Fitting a nanobody to the helices of FliS

A helical surface that mixes charged, polar and oily side chains poses a chemical problem: a binder must cover the oily parts without leaving polar groups buried and unpaired. The surface here belongs to FliS, a flagellar secretion chaperone from Gammaproteobacteria, and the binder is a nanobody of 114 residues. Every structure and every effect on binding comes from computer prediction, and none is measured.

Target sequence: MNGINTYKSVGADSASPHKLIQMLFDTYLVRIDQAITALENQNMNAKGTAISKALAIIGGLEEGLDLEKGGELAENLQSLYRYVRERLLVATDKNDVEELKKARDLIFPIKDAWDQIPAEYHNHQE

Starting nanobody: QVQLVESGGGLVQAGGSLRLSCAASGSSFSFLKMGWYRQAPGKQRELVAAIYIDGNTKYADSVKGRFTLSRDNAKNTVYLQMNSLKPEDTAVYYCNVRSLGSYWGQGTQVTVSS

Here is the predicted structure of the unmutated complex.
Amino acid sequence: MNGINTYKSVGADSASPHKLIQMLFDTYLVRIDQAITALENQNMNAKGTAISKALAIIGGLEEGLDLEKGGELAENLQSLYRYVRERLLVATDKNDVEELKKARDLIFPIKDAWDQIPAEYHNHQE
Amino acid sequence: QVQLVESGGGLVQAGGSLRLSCAASGSSFSFLKMGWYRQAPGKQRELVAAIYIDGNTKYADSVKGRFTLSRDNAKNTVYLQMNSLKPEDTAVYYCNVRSLGSYWGQGTQVTVSS
């Protein structure tokens, strides 16, 4: 899988490009689980905070895409991130736990594939 | 494993209509882009239409206004409505679905007679 070029390089003081995206995926999943728990406990303030943070992460993932070097995979991920954003907005509008679970399940396989990229590719920045 | 079930091909007179469908299954992750390619004898395979998970579509210029692509994300199924068919549309039509990999159907013959 040659997905590392899908995202733009980051500045000199950053973690590896792979590590930064991995952290975004991991944090996104935490925020979705927090939103689910908040809804199950009828805590609307905590739900709103968690979903707002999840939306920000999806925005960062989309903005981080390199549509020129990432080619078709970057375009496909852009469409996925836009779809996920829409699902999160529906979930918070309707307080719908099942939509949150769907939004989690849309990202989890991408995160899983990202985690499987061999370490020798983690620092390729061209 | 990804499995693709194509249907809807056949023989039709010029000016007629056909509806192709392709149902994708066997993966735990979403299909990011679905669509159709076609290949006429002696020609290169060409994109006919593609639809992204967010509903955005792309069409070949030769089919714009005549073909309509849609998808049902819950069923992972894509539909190609082909209207005003011409003999030049005669080809094998291949379903293509994209996740982290690319998967192709076996193809279905569409024949448009004069």

Numbering runs sequentially along each chain and follows no antibody scheme. Each step mutates the parent, meaning the best design up to that point, and is judged against it.

Problem: Are F to R at position 29 and L to I at position 32, both in the binder's CDR1 loop, predicted to strengthen or weaken binding?

Solution: Predicted to weaken it, so the starting design remains the parent. One mutation trades an aromatic ring for a positive charge, and the other moves a branch closer to the backbone. Neither design has a reliable placement on FliS, so the comparison is uncertain and no contact explains it.

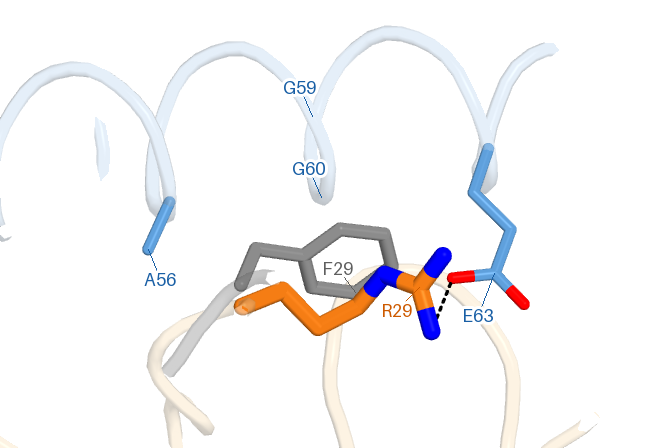
F to R at binder position 29, with the old binder laid onto the new pose and target A56, G59, G60 and E63 drawn; close-ups show old side chains gray, new ones orange and target residues blue. The close-ups each come from a single predicted structure, whose polar contacts are dashed; only those that persist from model to model count as bonds in the text.

Problem: What is the verdict on F to L at position 29 alone: tighter, looser or the same?

Solution: Looser, as predicted, and the parent stays. Leucine keeps the position oily but gives up the flat ring. Both placements are again too doubtful to suggest a reason.

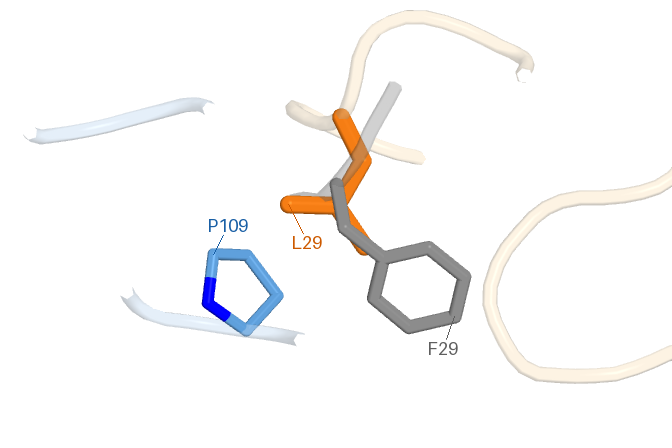
F to L at binder position 29, with target P109.

Problem: How does predicted binding shift, if at all, with L to Y at position 100 in CDR3?

Solution: It shifts downward, and the mutation is dropped. Tyrosine adds bulk and a hydroxyl, but neither version settles convincingly on the target, so this says little about the position.

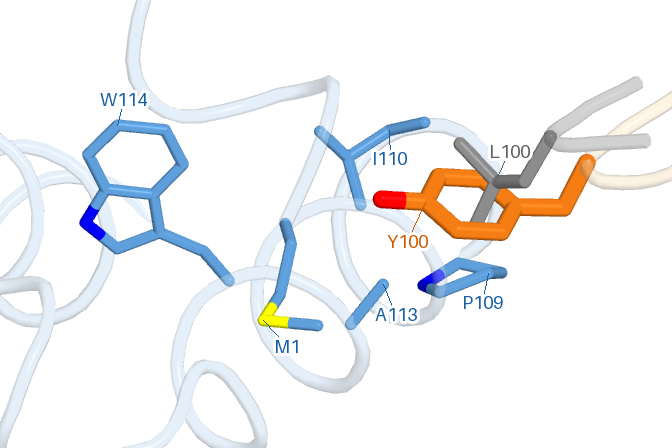
L to Y at binder position 100, with target M1, P109, I110, A113 and W114.

Problem: Do D to Y at position 54 and K to R at position 58, both in CDR2, strengthen or weaken predicted binding?

Solution: They weaken it, and neither is kept. The pair removes a negative charge and reshapes a positive one. With the docking still uncertain, no interaction can be blamed.

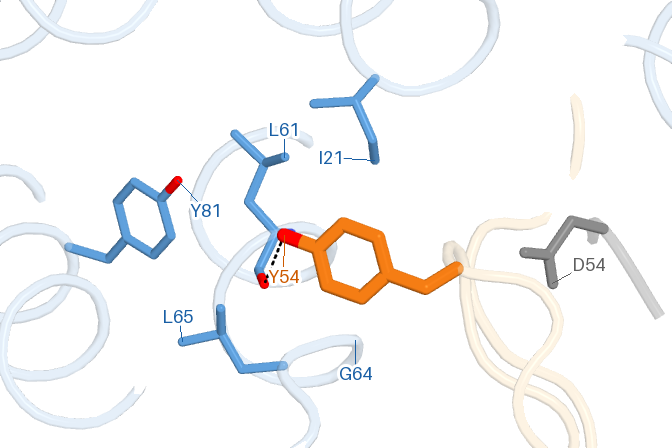
D to Y at binder position 54, with the old binder laid onto the new pose and target I21, L61, G64, L65 and Y81 drawn.

Problem: Is binding tighter, looser or the same with I to V at position 53 and D to L at position 54?

Solution: Looser, by prediction, so the parent is unchanged. CDR2 loses a little bulk at one position and swaps a charge for hydrocarbon at the next. Neither design yields dependable contacts to interpret.

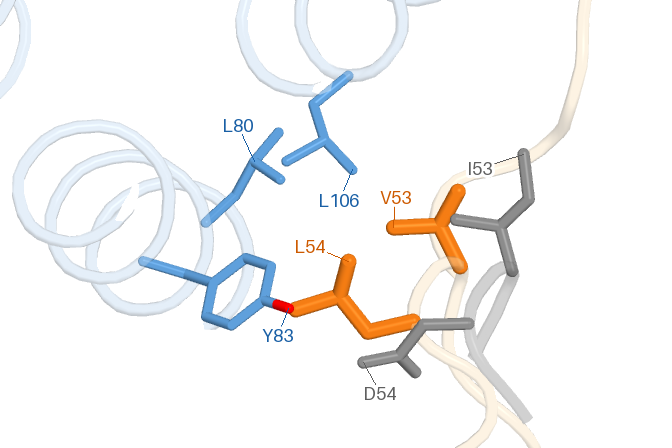
I to V at binder position 53 and D to L at 54, with the old binder laid onto the new pose and target L80, Y83 and L106 drawn.

Problem: Which way, if either, does binding move with F to Y at position 29?

Solution: It is predicted to move sharply upward, and this variant becomes the parent. The nanobody now takes a well-defined position, with its Y29 resting against target P109. Aromatic rings sit well against proline, but phenylalanine has a ring too. The only addition is a hydroxyl, for which no hydrogen bond to the target appears, so this contact alone does not explain so large a gain.

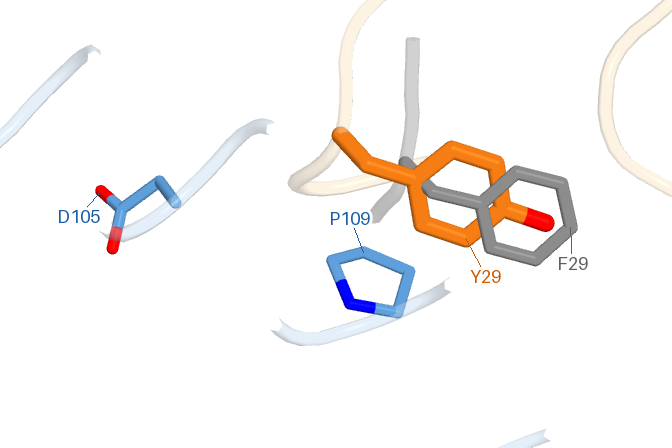
F to Y at binder position 29, with target D105 and P109.

Problem: Is Y to L at position 52 in CDR2 expected to strengthen or weaken binding?

Solution: Expected to weaken it, so tyrosine stays. Binder Y52 donates a hydrogen bond to target E75 and lies against E75, N76 and S79. Leucine keeps only the contact with S79. This stretch of helix is polar, and a shorter side chain with nothing to offer the acid probably suits it poorly.

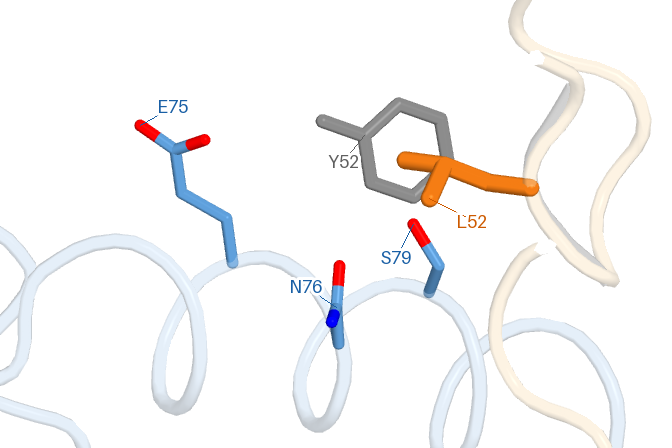
Y to L at binder position 52, with target E75, N76 and S79.

Problem: Tighter, looser or the same: what follows from R to Q at position 98 in CDR3?

Solution: Tighter, in the prediction, and Q98 joins the parent. Binder R98 lies against target E72 and forms a salt bridge with it, whereas glutamine makes a hydrogen bond to target N76. Binder K33 also loses its contact with E72. An exposed salt bridge can be worth little because water competes for both charges, and the shorter, neutral amide may simply fit better here.

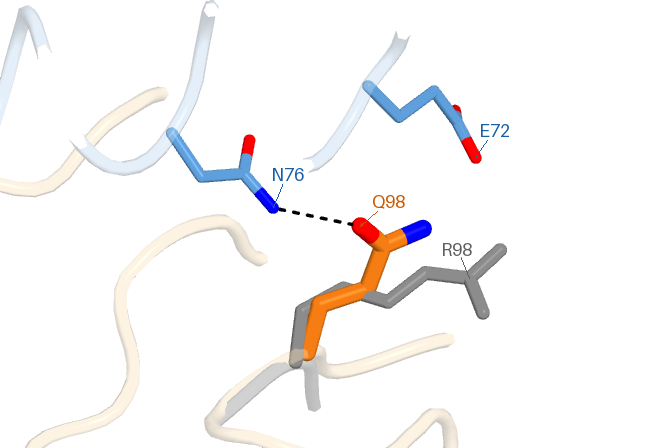
R to Q at binder position 98, with target E72 and N76.

Problem: How does binding shift, if at all, when L to Y at position 100 is made in this parent?

Solution: It shifts downward in the model, and L100 is retained. Both leucine and tyrosine touch target P109 and I110, so the contacts do not account for the difference. One possibility is that this nonpolar patch accommodates a compact aliphatic group more easily than a ring with a polar tip.

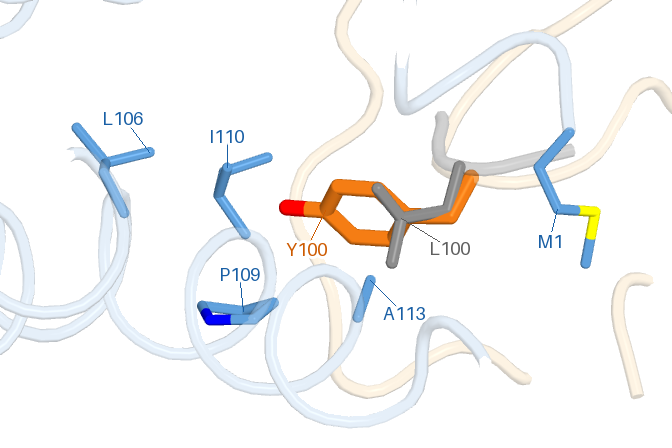
L to Y at binder position 100, with target M1, L106, P109, I110 and A113.

Problem: Are L to H at position 32 and D to Y at position 54 predicted to strengthen or weaken binding?

Solution: Predicted to weaken it greatly, and both are discarded. In the parent, binder L32 nestles against target N76 and L80, while binder D54 touches target S79. The variant can no longer be placed reliably. A polar ring beside L80 or a bulky one beside S79 could be responsible, and this step cannot separate them.

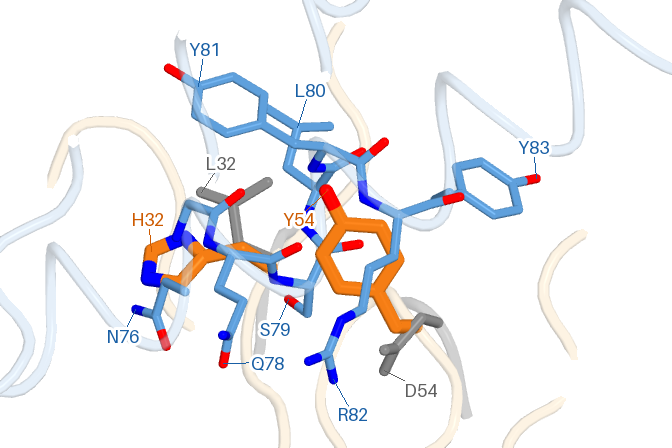
L to H at binder position 32 and D to Y at 54, with the variant laid onto the earlier design's pose and target N76, L77, Q78, S79, L80, Y81, R82 and Y83 drawn.

Problem: What is the verdict on L to Q at position 32: tighter, looser or the same?

Solution: Looser, as computed, so the parent stands. Glutamine reaches the same target residues as leucine, N76 and L80. Nearby, binder K33 gains a contact with N76 and binder Y52 loses one. The likely cost is a polar amide pressed against the hydrocarbon of L80, where it gives up water for little in return.

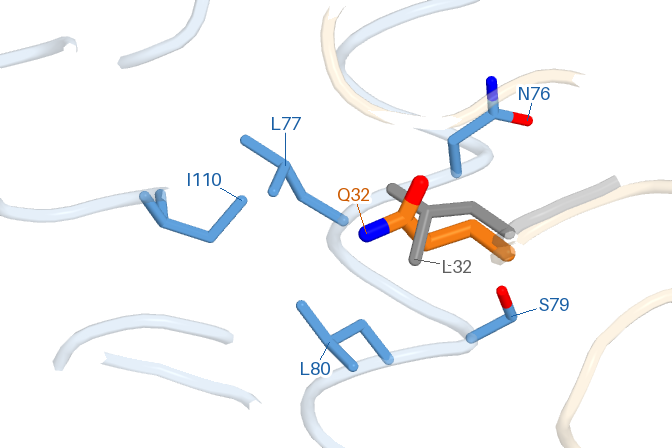
L to Q at binder position 32, with target N76, L77, S79, L80 and I110.

Problem: How does predicted binding respond to L to R at position 32?

Solution: It falls steeply, and leucine stays. The contacts with target N76 and L80 give way to a complex with no trustworthy arrangement. Arginine is long and charged, so the result fits the inference from glutamine that this spot prefers a modest, nonpolar side chain.

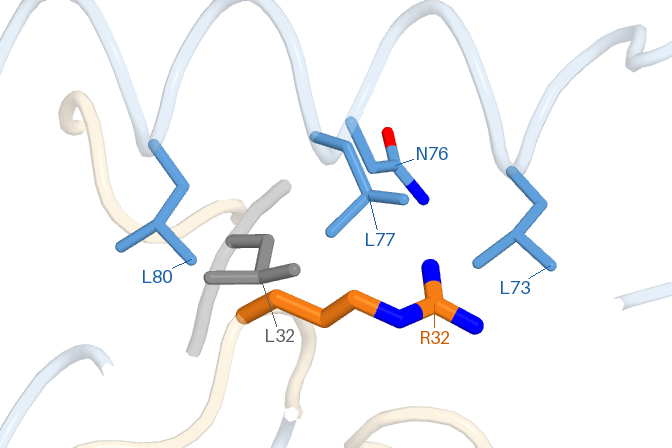
L to R at binder position 32, with target L73, N76, L77 and L80.

Problem: Do S to V at position 30 and Y to K at position 52 strengthen or weaken binding?

Solution: They are predicted to strengthen it, and both pass into the parent. Binder S30 only grazes target L106, whereas V30 sits against P109 and I110, a nonpolar match. Binder K52 replaces the tyrosine's hydrogen bond to target E75 with a salt bridge, keeping the contact with S79 but not that with N76. Elsewhere in the binder, framework N73 meets target Y83, Y29 eases away from P109, and K58 loses its own salt bridge to E75. Both mutations make chemical sense, but neither can be credited alone.

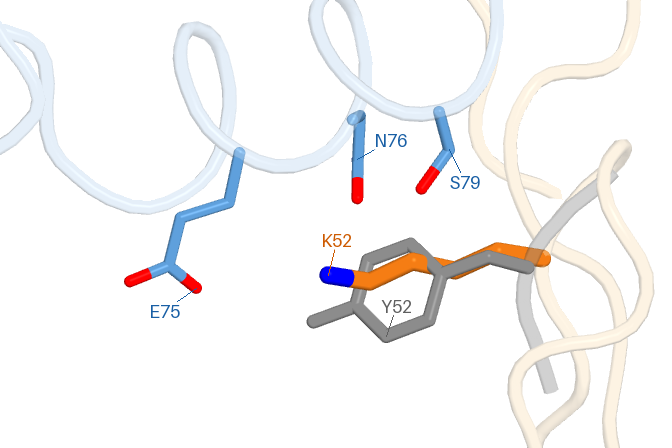
Y to K at binder position 52, with target E75, N76 and S79.

Problem: Is binding tighter, looser or the same with Y to F at position 29 and V to S at position 30?

Solution: Much looser, by prediction, so these returns to the starting residues are dropped. In the parent, binder Y29 just brushes target P109 while V30 covers P109 and I110. With both reverted the placement becomes uncertain, even though K52 and Q98 remain. This part of CDR1 seems to anchor the complex, although the loss cannot be divided between the two positions.

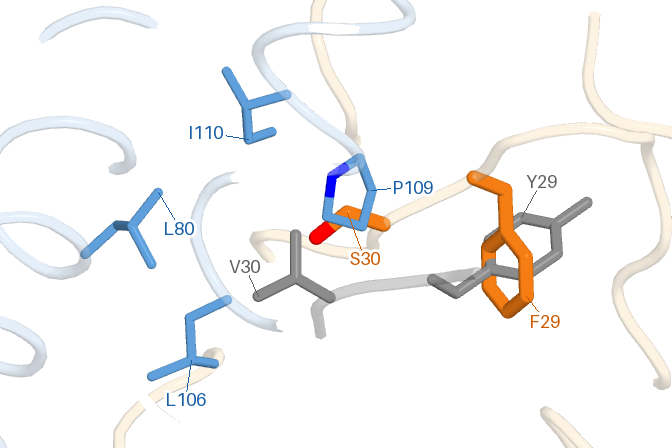
Y to F at binder position 29 and V to S at 30, with target L80, L106, P109 and I110.

Problem: How does binding shift, if at all, with D to E at position 54 and L to E at position 100?

Solution: It is predicted to shift far downward, and the parent is kept. Binder D54 touches and hydrogen bonds to target S79, and binder L100 leans on target I110. The variant has no dependable docking. The longer acid may overshoot S79, or a charge may be unwelcome beside I110, or both.

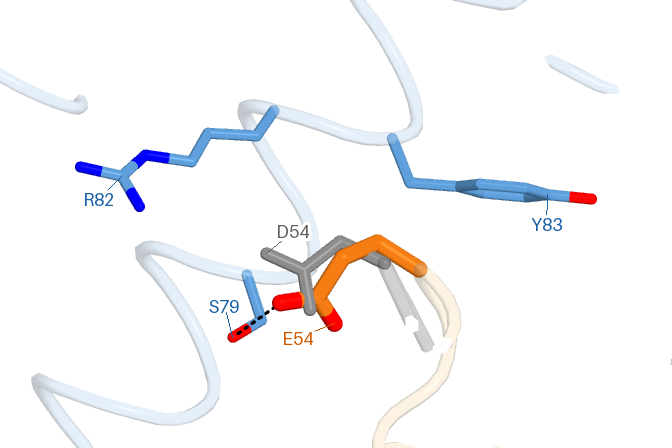
D to E at binder position 54, with target S79, R82 and Y83.

Problem: Are I to Y at position 53 and D to H at position 54 expected to strengthen or weaken binding?

Solution: Expected to weaken it greatly, so neither is adopted. Binder I53 fits against target S79, L80 and Y83, next to the hydrogen bond from D54 to S79. With two rings in their place, the model cannot settle the complex. Crowding and loss of that bond are both plausible causes.

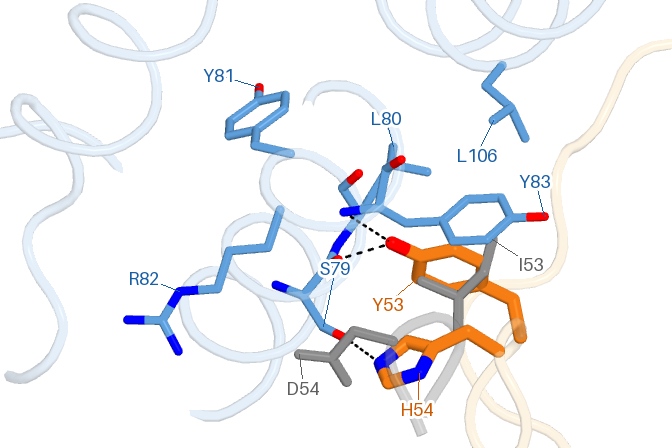
I to Y at binder position 53 and D to H at 54, with target S79, L80, Y81, R82, Y83 and L106.

The best design overall carries F to Y at position 29, S to V at 30, Y to K at 52 and R to Q at 98. Its interface is modelled with confidence, and it is predicted to bind far better than the start.

Final sequence: QVQLVESGGGLVQAGGSLRLSCAASGSSYVFLKMGWYRQAPGKQRELVAAIKIDGNTKYADSVKGRFTLSRDNAKNTVYLQMNSLKPEDTAVYYCNVQSLGSYWGQGTQVTVSS

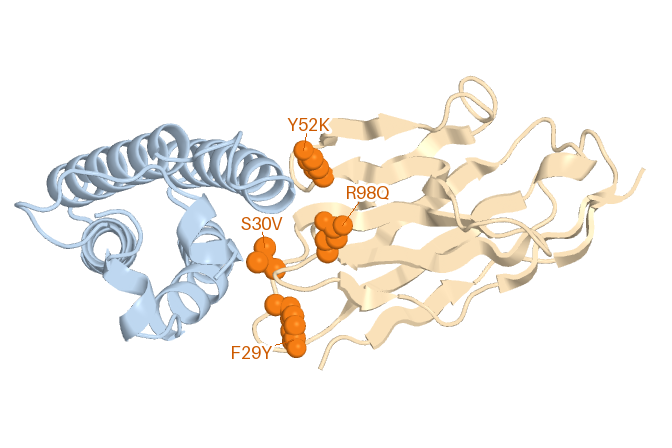
The whole final complex, with the target pale blue, the binder pale orange and side chains that differ from the start as orange spheres.

On this target, the predictions favor compact nonpolar side chains over the oily part of the site: binder V30 against target P109 and I110, L100 against I110, L32 against N76 and L80, and I53 against S79, L80 and Y83. They also favor tyrosine at binder position 29, which brings a large predicted gain although it ends up making little contact.

Along the polar part, they favor matched partners. Binder K33 and K52 form salt bridges with target E72 and E75 respectively, neutral Q98 hydrogen bonds to E72 and N76, and short D54 hydrogen bonds to S79. Position 33 is never varied and position 54 changes only alongside other mutations, so those two preferences are less certain.

The predictions argue against glutamine or arginine at binder position 32, leucine at 52, arginine at 98 and tyrosine at 100. They also disfavor rings at both 53 and 54, glutamates at both 54 and 100, and a joint return to F29 and S30.